# Fitting a nanobody to a post-SET domain-containing protein

How can a binder hold a surface that mixes an aromatic ring, hydroxyl groups and charges of both signs? This site on a fungal post-SET domain-containing protein presents all three, across loops and helices, and any polar group buried there needs a partner to replace the water it loses.

Target: MAPIAVQEATPTPCTTTTTPQPTHPGLIQVNRSPKAFGSSASSLVSLPAGAVFAKITTATPSKKAYTSVQTGRDSHIELNSDLVFCNHSCDPSLNFDMDKMEVRVVDDRPLKVGDALTFFYPSSEWEMDQAFNCNCGSTKCKGWISGAKTMGREELEGYWLNPHIEEMLRERDGQL

Starting nanobody: EVQLVESGGGLVQAGGSLRLSCVASGITISNNYMAWYRQPPGNERDWVATIFDDRIRYADSVKGRFTVSRDNAKNTLYLQMNSLEPEDTATYYCWDVDSDIWGQGTLVTVSS

Backbone model:
């Protein structure tokens, strides 16, 4: 999987320069940047740990691509919403549950207004289409991010992982 | 045909050193994600290290004692193991992550 957050947030105007309509008004503030890979998303709400932030309702089936999100061993979707602006973080604010098609606040801390909306890309991506060097700044930073396939089990400790990632890790490690 | 063949395992006393080799044929490994895993007797495979280009990550249990290197001219990945401990006893496998090919493994036994 490519870094979803660096798909730029290009407006899709028909014939004008107007800003495209938000897909998650009152929840997501898209922070558009003219610099390559500079766009991001911030929270407009405060929510307790583990709370549902949003349902994923606009997804369409896709082949593995720079912009796709993996939902199972062999399945991928395009988000088709402002959720695409959620960048990778090694200390994320959100879990993208691709089995239930919902985005939840992480389990160990609340979400506050103004927080960056981020998730741990290897939590859904086994083998990313485009890997990248992470600049999240966290003490937990993993450096090079290429999906869970290249990560040792100890590097994934403490992260919530999608069921398909857990299954693929068990197979790699000989646990059936 | 694509093959990875590990060698260099054997019996060594605690505190000793071994160098494992993983020779690739049928593929060029110079730009591939490669990894070393080990499987202690009766257990699942444990991650040891991953290398991509010149970036190497190590499991905490081996950091400072084990070193991965790659010789592109010989199409060979190495694992230099120093200060070996009985807990390092395992079958060691190399893995070309990009092609998803595992070697057959080489047994390392560390005696007290």
């Amino acid at each position: 999987m490519a870094p979803i957050a660096v798909q730029e947030a290009t407006p899709t105007p028909c014939t004008t320069t107007t800003t495209p309509q938000p897909t998650h008004p009152g929840l997501i503030q898209v922070n558009r940047s003219p610099k390559a890979f500079g766009s991001s998303a911030s929270s407009l709400v405060s929510l307790p740990a583990g709370a549902v932030f949003a349902k994923i309702t606009t997804a369409t089936p896709s082949k593995k691509a720079y912009t796709s999100v993996q939902t199972g061993r062999d399945s991928h979707i395009e988000l088709n919403s402002d959720l695409v602006f959620c960048n990778h973080s090694c200390d994320p604010s959100l879990n993208f549950d691709m089995d239930k098609m919902e985005v939840r606040v992480v389990d160990d801390r609340p979400l506050k207004v103004g927080d960056a909306l981020t998730f741990f890309y290897p939590s859904s991506e086994w083998e990313m289409d485009q890997a990248f060097n992470c600049n999240c700044g966290s003490t937990k930073c993993k450096g090079w991010i290429s999906g869970a396939k290249t990560m040792g089990r100890e590097e994934l400790e403490g992260y919530w992982l999608n069921p398909h990632i857990e299954e693929m890790l068990r197979e790699r490690d000989g646990q059936l | 045909e694509v093959q990875l063949v590990e060698s260099g395992g054997g019996l060594v006393q605690a505190g000793g050193s071994l160098r494992l080799s993983c020779v690739a044929s049928g593929i060029t490994i110079s730009n591939n994600y490669m990894a070393w895993y080990r499987q202690p007797p009766g257990n699942e495979r444990d991650w040891v290290a991953t290398i991509f280009d010149d970036r190497i990550r190590y499991a905490d249990s081996v950091k400072g004692r084990f070193t991965v290197s790659r010789d592109n001219a010989k199409n060979t990945l190495y694992l230099q193991m120093n200060s070996l401990e009985p807990e390092d006893t395992a079958t060691y496998y190399c893995w070309d992550v990009d092609s998803d090919i595992w070697g057959q493994g080489t047994l390392v036994t560390v005696s007290s």

Every structure and outcome here is computed, and nothing has been measured. Residues are numbered sequentially along each chain, without an antibody numbering scheme. Each design is built on the best design so far and compared with it, and substitutions are always in the binder.

## 1. T50M/F52Y

Problem: Would this CDR2 variant be predicted to bind better or worse than the starting design?

Solution: Far worse. Binder Thr50 hydrogen-bonds to the backbone of target Thr150, and Phe52 rests against target Trp144. The variant has no reliable pose, perhaps because methionine is longer and lacks threonine's hydroxyl.

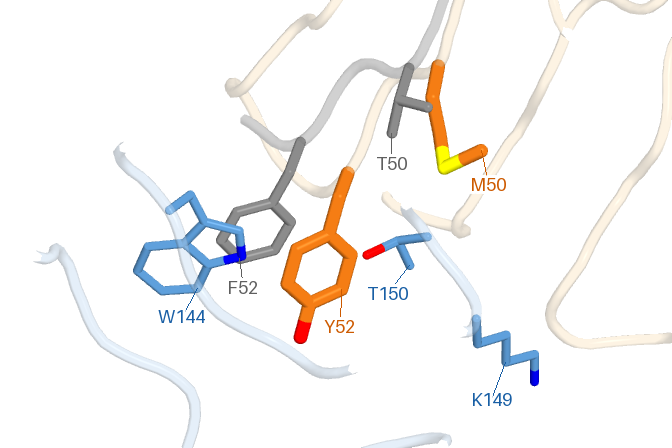
T50M/F52Y near target Trp144, Lys149 and Thr150, with old side chains gray, new ones orange and target residues blue. Only one of the repeated predictions is pictured each time, with dashes for its possible hydrogen bonds; the text counts only contacts that most of the models share.

## 2. R57Y/A59R

Problem: Is R57Y/A59R, in CDR2, predicted to harm or help the complex?

Solution: It is very harmful. Binder Arg57 forms a salt bridge with target Glu155 and a hydrogen bond to the Thr150 backbone, while Ala59 grazes target Glu154. Tyrosine cannot supply that charge, which may explain why the complex becomes uncertain.

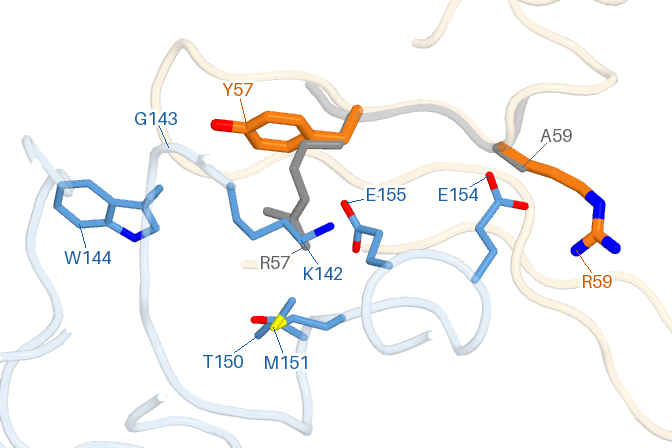
R57Y/A59R overlaid on the earlier pose, near target Thr150, Glu154 and Glu155.

## 3. Y33L/W95D

Problem: Predicted gain, loss or no change from Y33L/W95D, in CDR1 and CDR3?

Solution: A large loss, with no dependable pose. Binder Tyr33 hydrogen-bonds to target Trp144 and packs against it, Ser146 and Thr150. Binder Trp95 lies against target Lys149 and Arg172. Aspartate complements their charge, but probably cannot replace a broad ring.

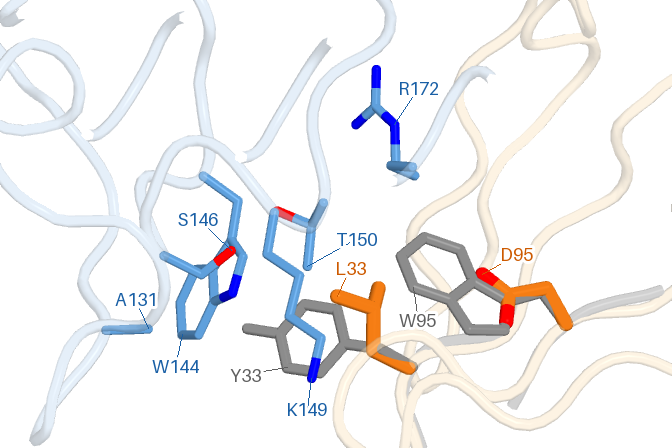
Y33L/W95D overlaid on the earlier pose, near target Trp144, Lys149 and Arg172.

## 4. D98N/D100N

Problem: Would these CDR3 substitutions strengthen the predicted grip?

Solution: No, they weaken it greatly. Binder Asp98 sits near the similarly charged target Glu127, and Asp100 just reaches target Lys149. Neutral amides should ease the repulsion at Glu127, yet no convincing complex emerges. The contacts do not explain this.

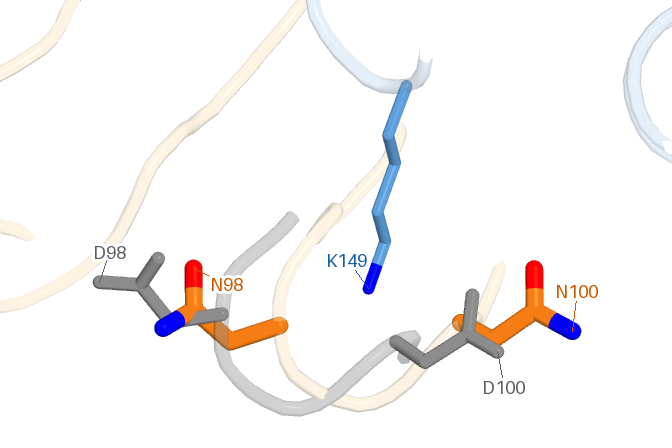
D98N/D100N near target Lys149.

## 5. V97K/D98N

Problem: Is this CDR3 variant expected to bind better or worse?

Solution: Far worse, and its placement is uncertain. Binder Val97 packs against target Lys149 and Thr150, and its backbone hydrogen-bonds to Lys149. A lysine here may repel Lys149, though D98N could also be responsible.

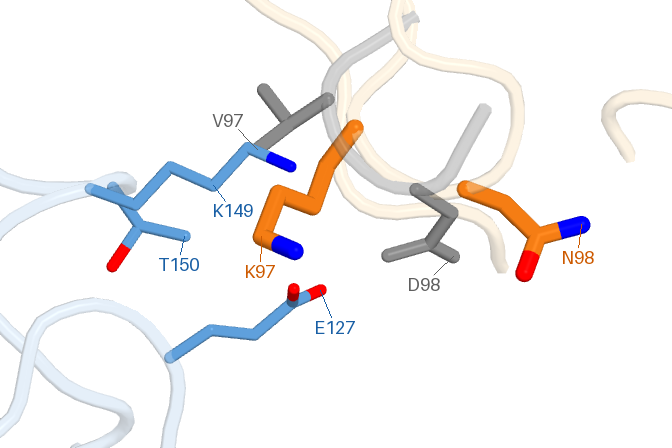
V97K/D98N overlaid on the earlier pose, near target Glu127, Lys149 and Thr150.

## 6. Y33F/F52K

Problem: Does the model find Y33F/F52K, in CDR1 and CDR2, harmful or helpful?

Solution: Helpful, and both substitutions carry forward. Binder Phe33 gives up tyrosine's hydrogen bond but still packs against target Trp144, Ser146 and Thr150. Binder Lys52 replaces phenylalanine against Trp144, where a lysine chain can suit an aromatic ring. The contacts offer no clear reason for the improvement.

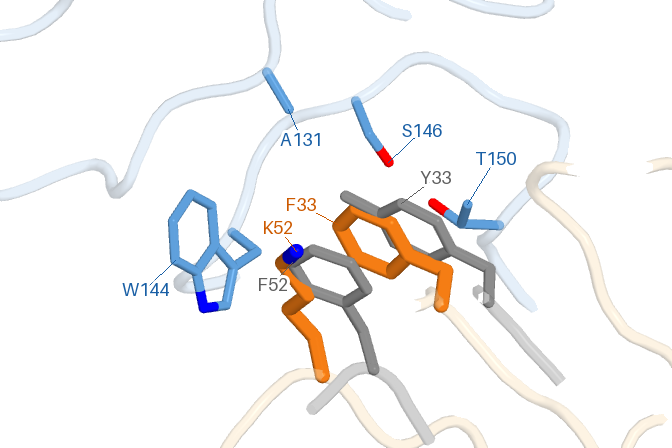
Y33F/F52K near target Ala131, Trp144, Ser146 and Thr150.

## 7. F33Y/V97K

Problem: Gain, loss or no change in predicted binding from F33Y/V97K?

Solution: A large loss, leaving no trustworthy pose. Binder position 33 regains the tyrosine that the starting complex accommodates beside target Trp144. Suspicion therefore falls on Lys97, which again replaces a nonpolar contact with a positive charge beside target Lys149.

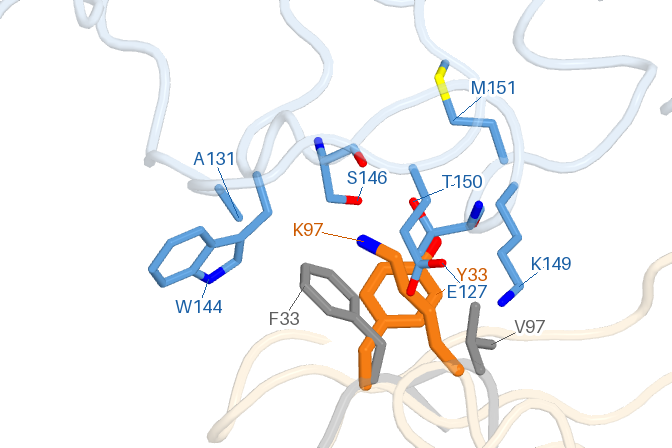
F33Y/V97K overlaid on the earlier pose, near target Trp144, Lys149 and Thr150.

## 8. A59S/V97I

Problem: Would A59S/V97I, in CDR2 and CDR3, tighten the modelled grip?

Solution: Yes, and this becomes the best design so far. Binder Ser59 hydrogen-bonds to target Glu154, which alanine only brushes. Ile97 keeps valine's backbone bond to target Lys149 and its packing against Lys149 and Thr150. Either the new hydroxyl or the extra carbon could be helping.

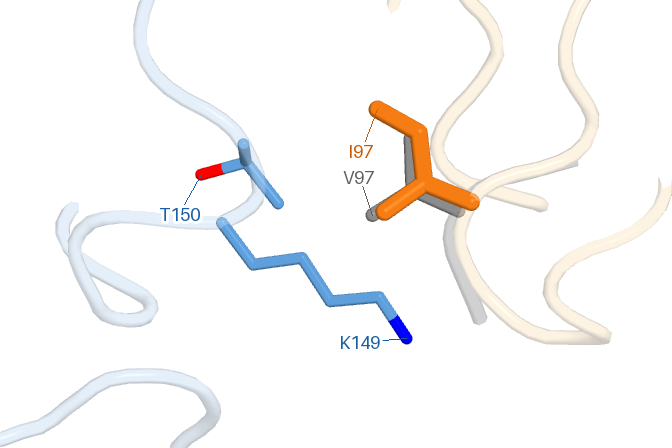
V97I near target Lys149 and Thr150.

## 9. T50A/R57K

Problem: Should this CDR2 variant bind better or worse in the prediction?

Solution: Far worse, without a settled pose. Binder Thr50 and Arg57 both hydrogen-bond to the backbone of target Thr150. Alanine has no hydroxyl, and lysine, though still positive, may be unable to span Thr150 and Glu155 as arginine does.

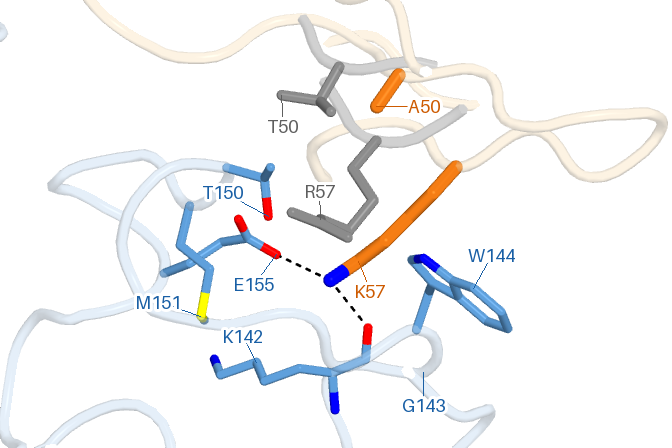
T50A/R57K near target Trp144, Thr150 and Glu155.

## 10. W95E/D98K

Problem: Is this CDR3 pair harmful or helpful to the computed complex?

Solution: Very harmful. Glutamate replaces binder Trp95 beside target Lys149 and Arg172, and lysine replaces Asp98, which is marginally in contact with target Glu127. Both charges look complementary, yet the pose is unreliable. Losing tryptophan's packing may outweigh any attraction.

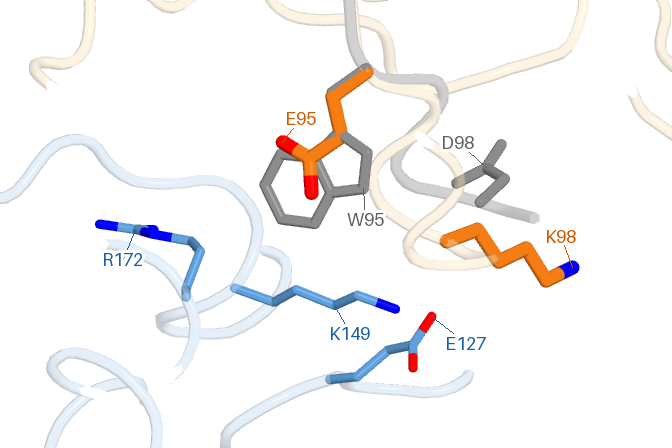
W95E/D98K overlaid on the earlier pose, near target Glu127, Lys149 and Arg172.

## 11. F33Q/R55K

Problem: Predicted gain, loss or no change from F33Q/R55K, in CDR1 and CDR2?

Solution: A gain, and both substitutions are kept. Binder Gln33 trades ring packing on target Trp144 and Ser146 for hydrogen bonds to both, and still touches Thr150. Binder Lys55 loses arginine's hydrogen bond to target Asn133 and leans on Trp144. Binder Thr50 also gains packing against Thr150, suggesting a closer fit.

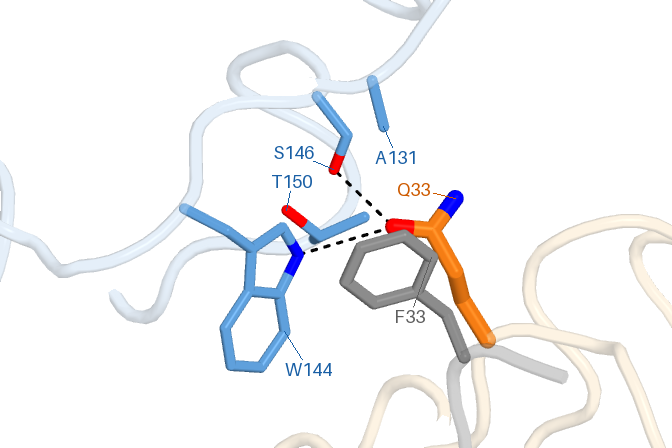
F33Q near target Ala131, Trp144, Ser146 and Thr150.

## 12. I56L/D100M

Problem: Would I56L/D100M, in CDR2 and CDR3, strengthen predicted binding?

Solution: No, it weakens it sharply, and no credible pose remains. Binder Ile56 and Asp100 make only glancing contact with target Trp144 and Lys149, respectively. That explains little, though altered loop shape or the lost negative charge might matter.

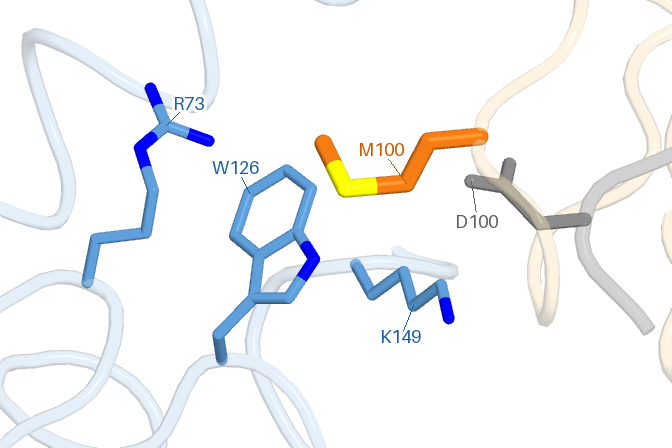
D100M near target Arg73, Trp126 and Lys149.

## 13. K55I/R57N

Problem: Is this CDR2 variant predicted to bind better or worse?

Solution: Far worse, with an uncertain pose. Binder Lys55 and Arg57 both lie against target Trp144. The substitutions remove both positive charges, and asparagine is probably too short to link the target's Thr150 backbone with Glu155.

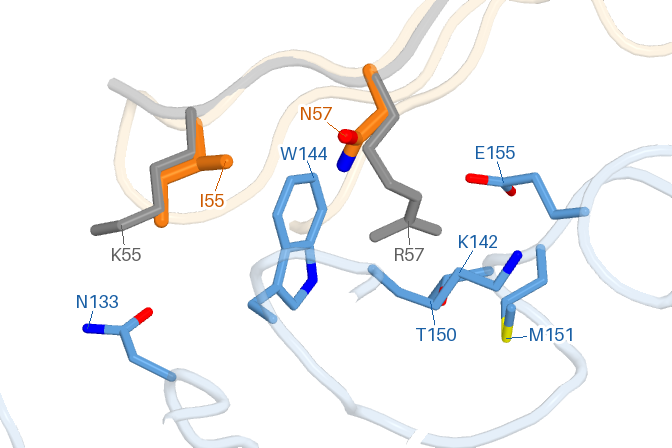
K55I/R57N overlaid on the earlier pose, near target Trp144, Thr150 and Glu155.

## 14. S59A/I97K

Problem: Is S59A/I97K expected to be harmful or helpful?

Solution: Very harmful, and the binder cannot be placed with confidence. Alanine lacks the hydroxyl that binder Ser59 offers target Glu154, but earlier complexes tolerate it. The likelier cause is lysine displacing Ile97 beside target Lys149.

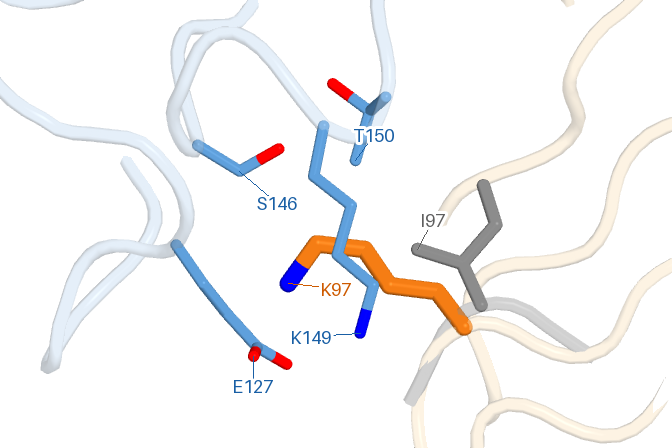
I97K overlaid on the earlier pose, near target Lys149 and Thr150.

## 15. Q33Y/K55R

Problem: Computed gain, loss or no change from restoring these two starting residues?

Solution: A loss. Binder Tyr33 matches glutamine's hydrogen bonds to target Trp144 and Ser146 and adds packing, while Arg55 still touches Trp144. However, binder Thr50 loses its packing against Trp144 and Thr150 and its bond to the Thr150 backbone. The bulkier pair may hold it away from the target.

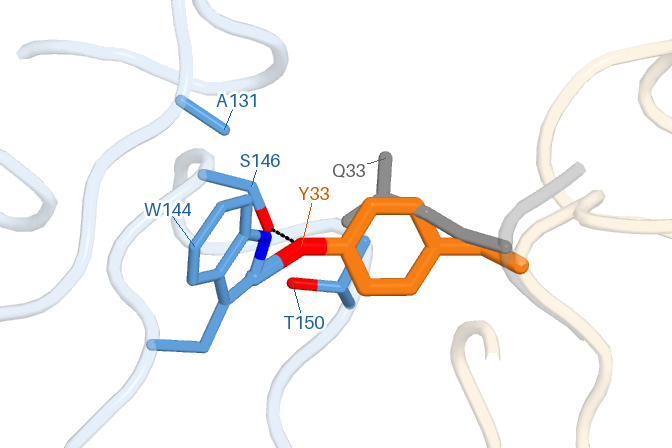
Q33Y near target Ala131, Trp144, Ser146 and Thr150.

## 16. T50I/S59H

Problem: Would this CDR2 pair strengthen the predicted hold?

Solution: No, it weakens it greatly, leaving the pose in doubt. Isoleucine is branched like binder Thr50, but its side chain cannot hydrogen-bond to the backbone of target Thr150. Histidine may also be too large for Ser59's place beside target Glu154.

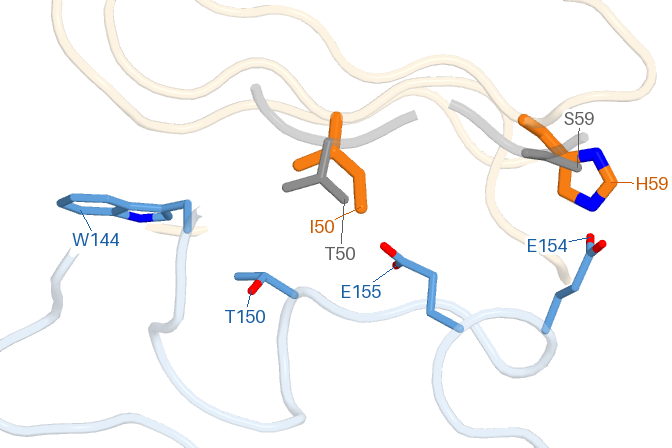
T50I/S59H near target Trp144, Thr150, Glu154 and Glu155.

## 17. R57P/I97V

Problem: Would R57P/I97V bind better or worse in the model?

Solution: Far worse, with no reliable complex. Valine at binder position 97 packs against target Lys149 and Thr150 in earlier designs, so proline is the stronger suspect. It removes Arg57's salt bridge and hydrogen bond and constrains the backbone.

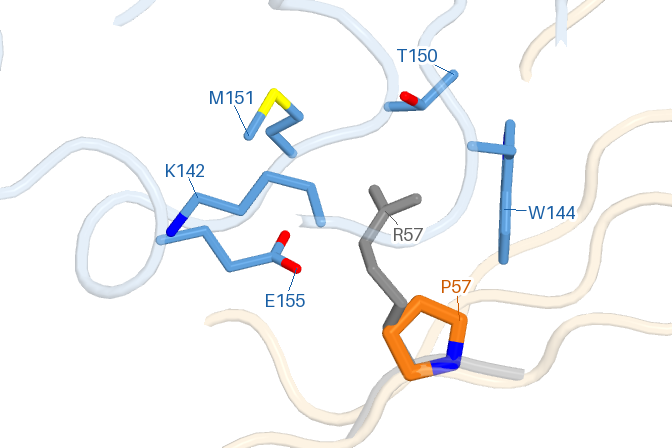
R57P overlaid on the earlier pose, near target Trp144, Thr150 and Glu155.

## What this target wants

Design 11 is the best overall, carrying Y33Q/F52K/R55K/A59S/V97I relative to the start. It is predicted to bind far better than the starting design, with a confidently modelled interface.

Final nanobody: EVQLVESGGGLVQAGGSLRLSCVASGITISNNQMAWYRQPPGNERDWVATIKDDKIRYSDSVKGRFTVSRDNAKNTLYLQMNSLEPEDTATYYCWDIDSDIWGQGTLVTVSS

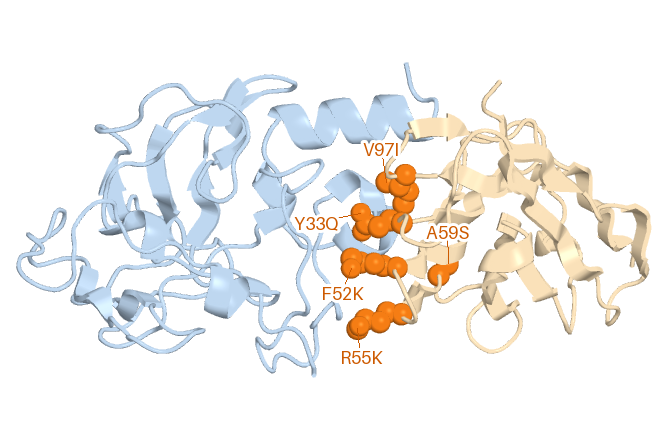
The final complex, with the target pale blue, the binder pale orange and side chains that differ from the start as orange spheres.

Substitutions come in pairs throughout, so preferences at single positions are inferences. Around target Trp144, the predictions favor a hydrogen-bonding glutamine at binder position 33 and lysines at 52 and 55. They favor a small hydroxyl side chain, threonine, at 50 for the target's Thr150 backbone, and arginine at 57 to link that backbone with Glu155. Serine at 59 suits target Glu154. Beside target Lys149, they favor tryptophan's broad ring at 95 and a branched nonpolar residue such as isoleucine at 97.

The binder's framework extends the interface, though no design tests it: Tyr37 meets target Arg172, Glu44 meets Gln175, Arg45 bonds backbone to backbone with Asp173, and Trp47 covers Gly152, Glu154 and Glu155.

The predictions argue against replacing binder Thr50 or Arg57, or putting an acid at 95 or lysine at 97. Every design that changes Asp98 or Asp100 also fares badly, so matching opposite charges is a poor guide on its own here.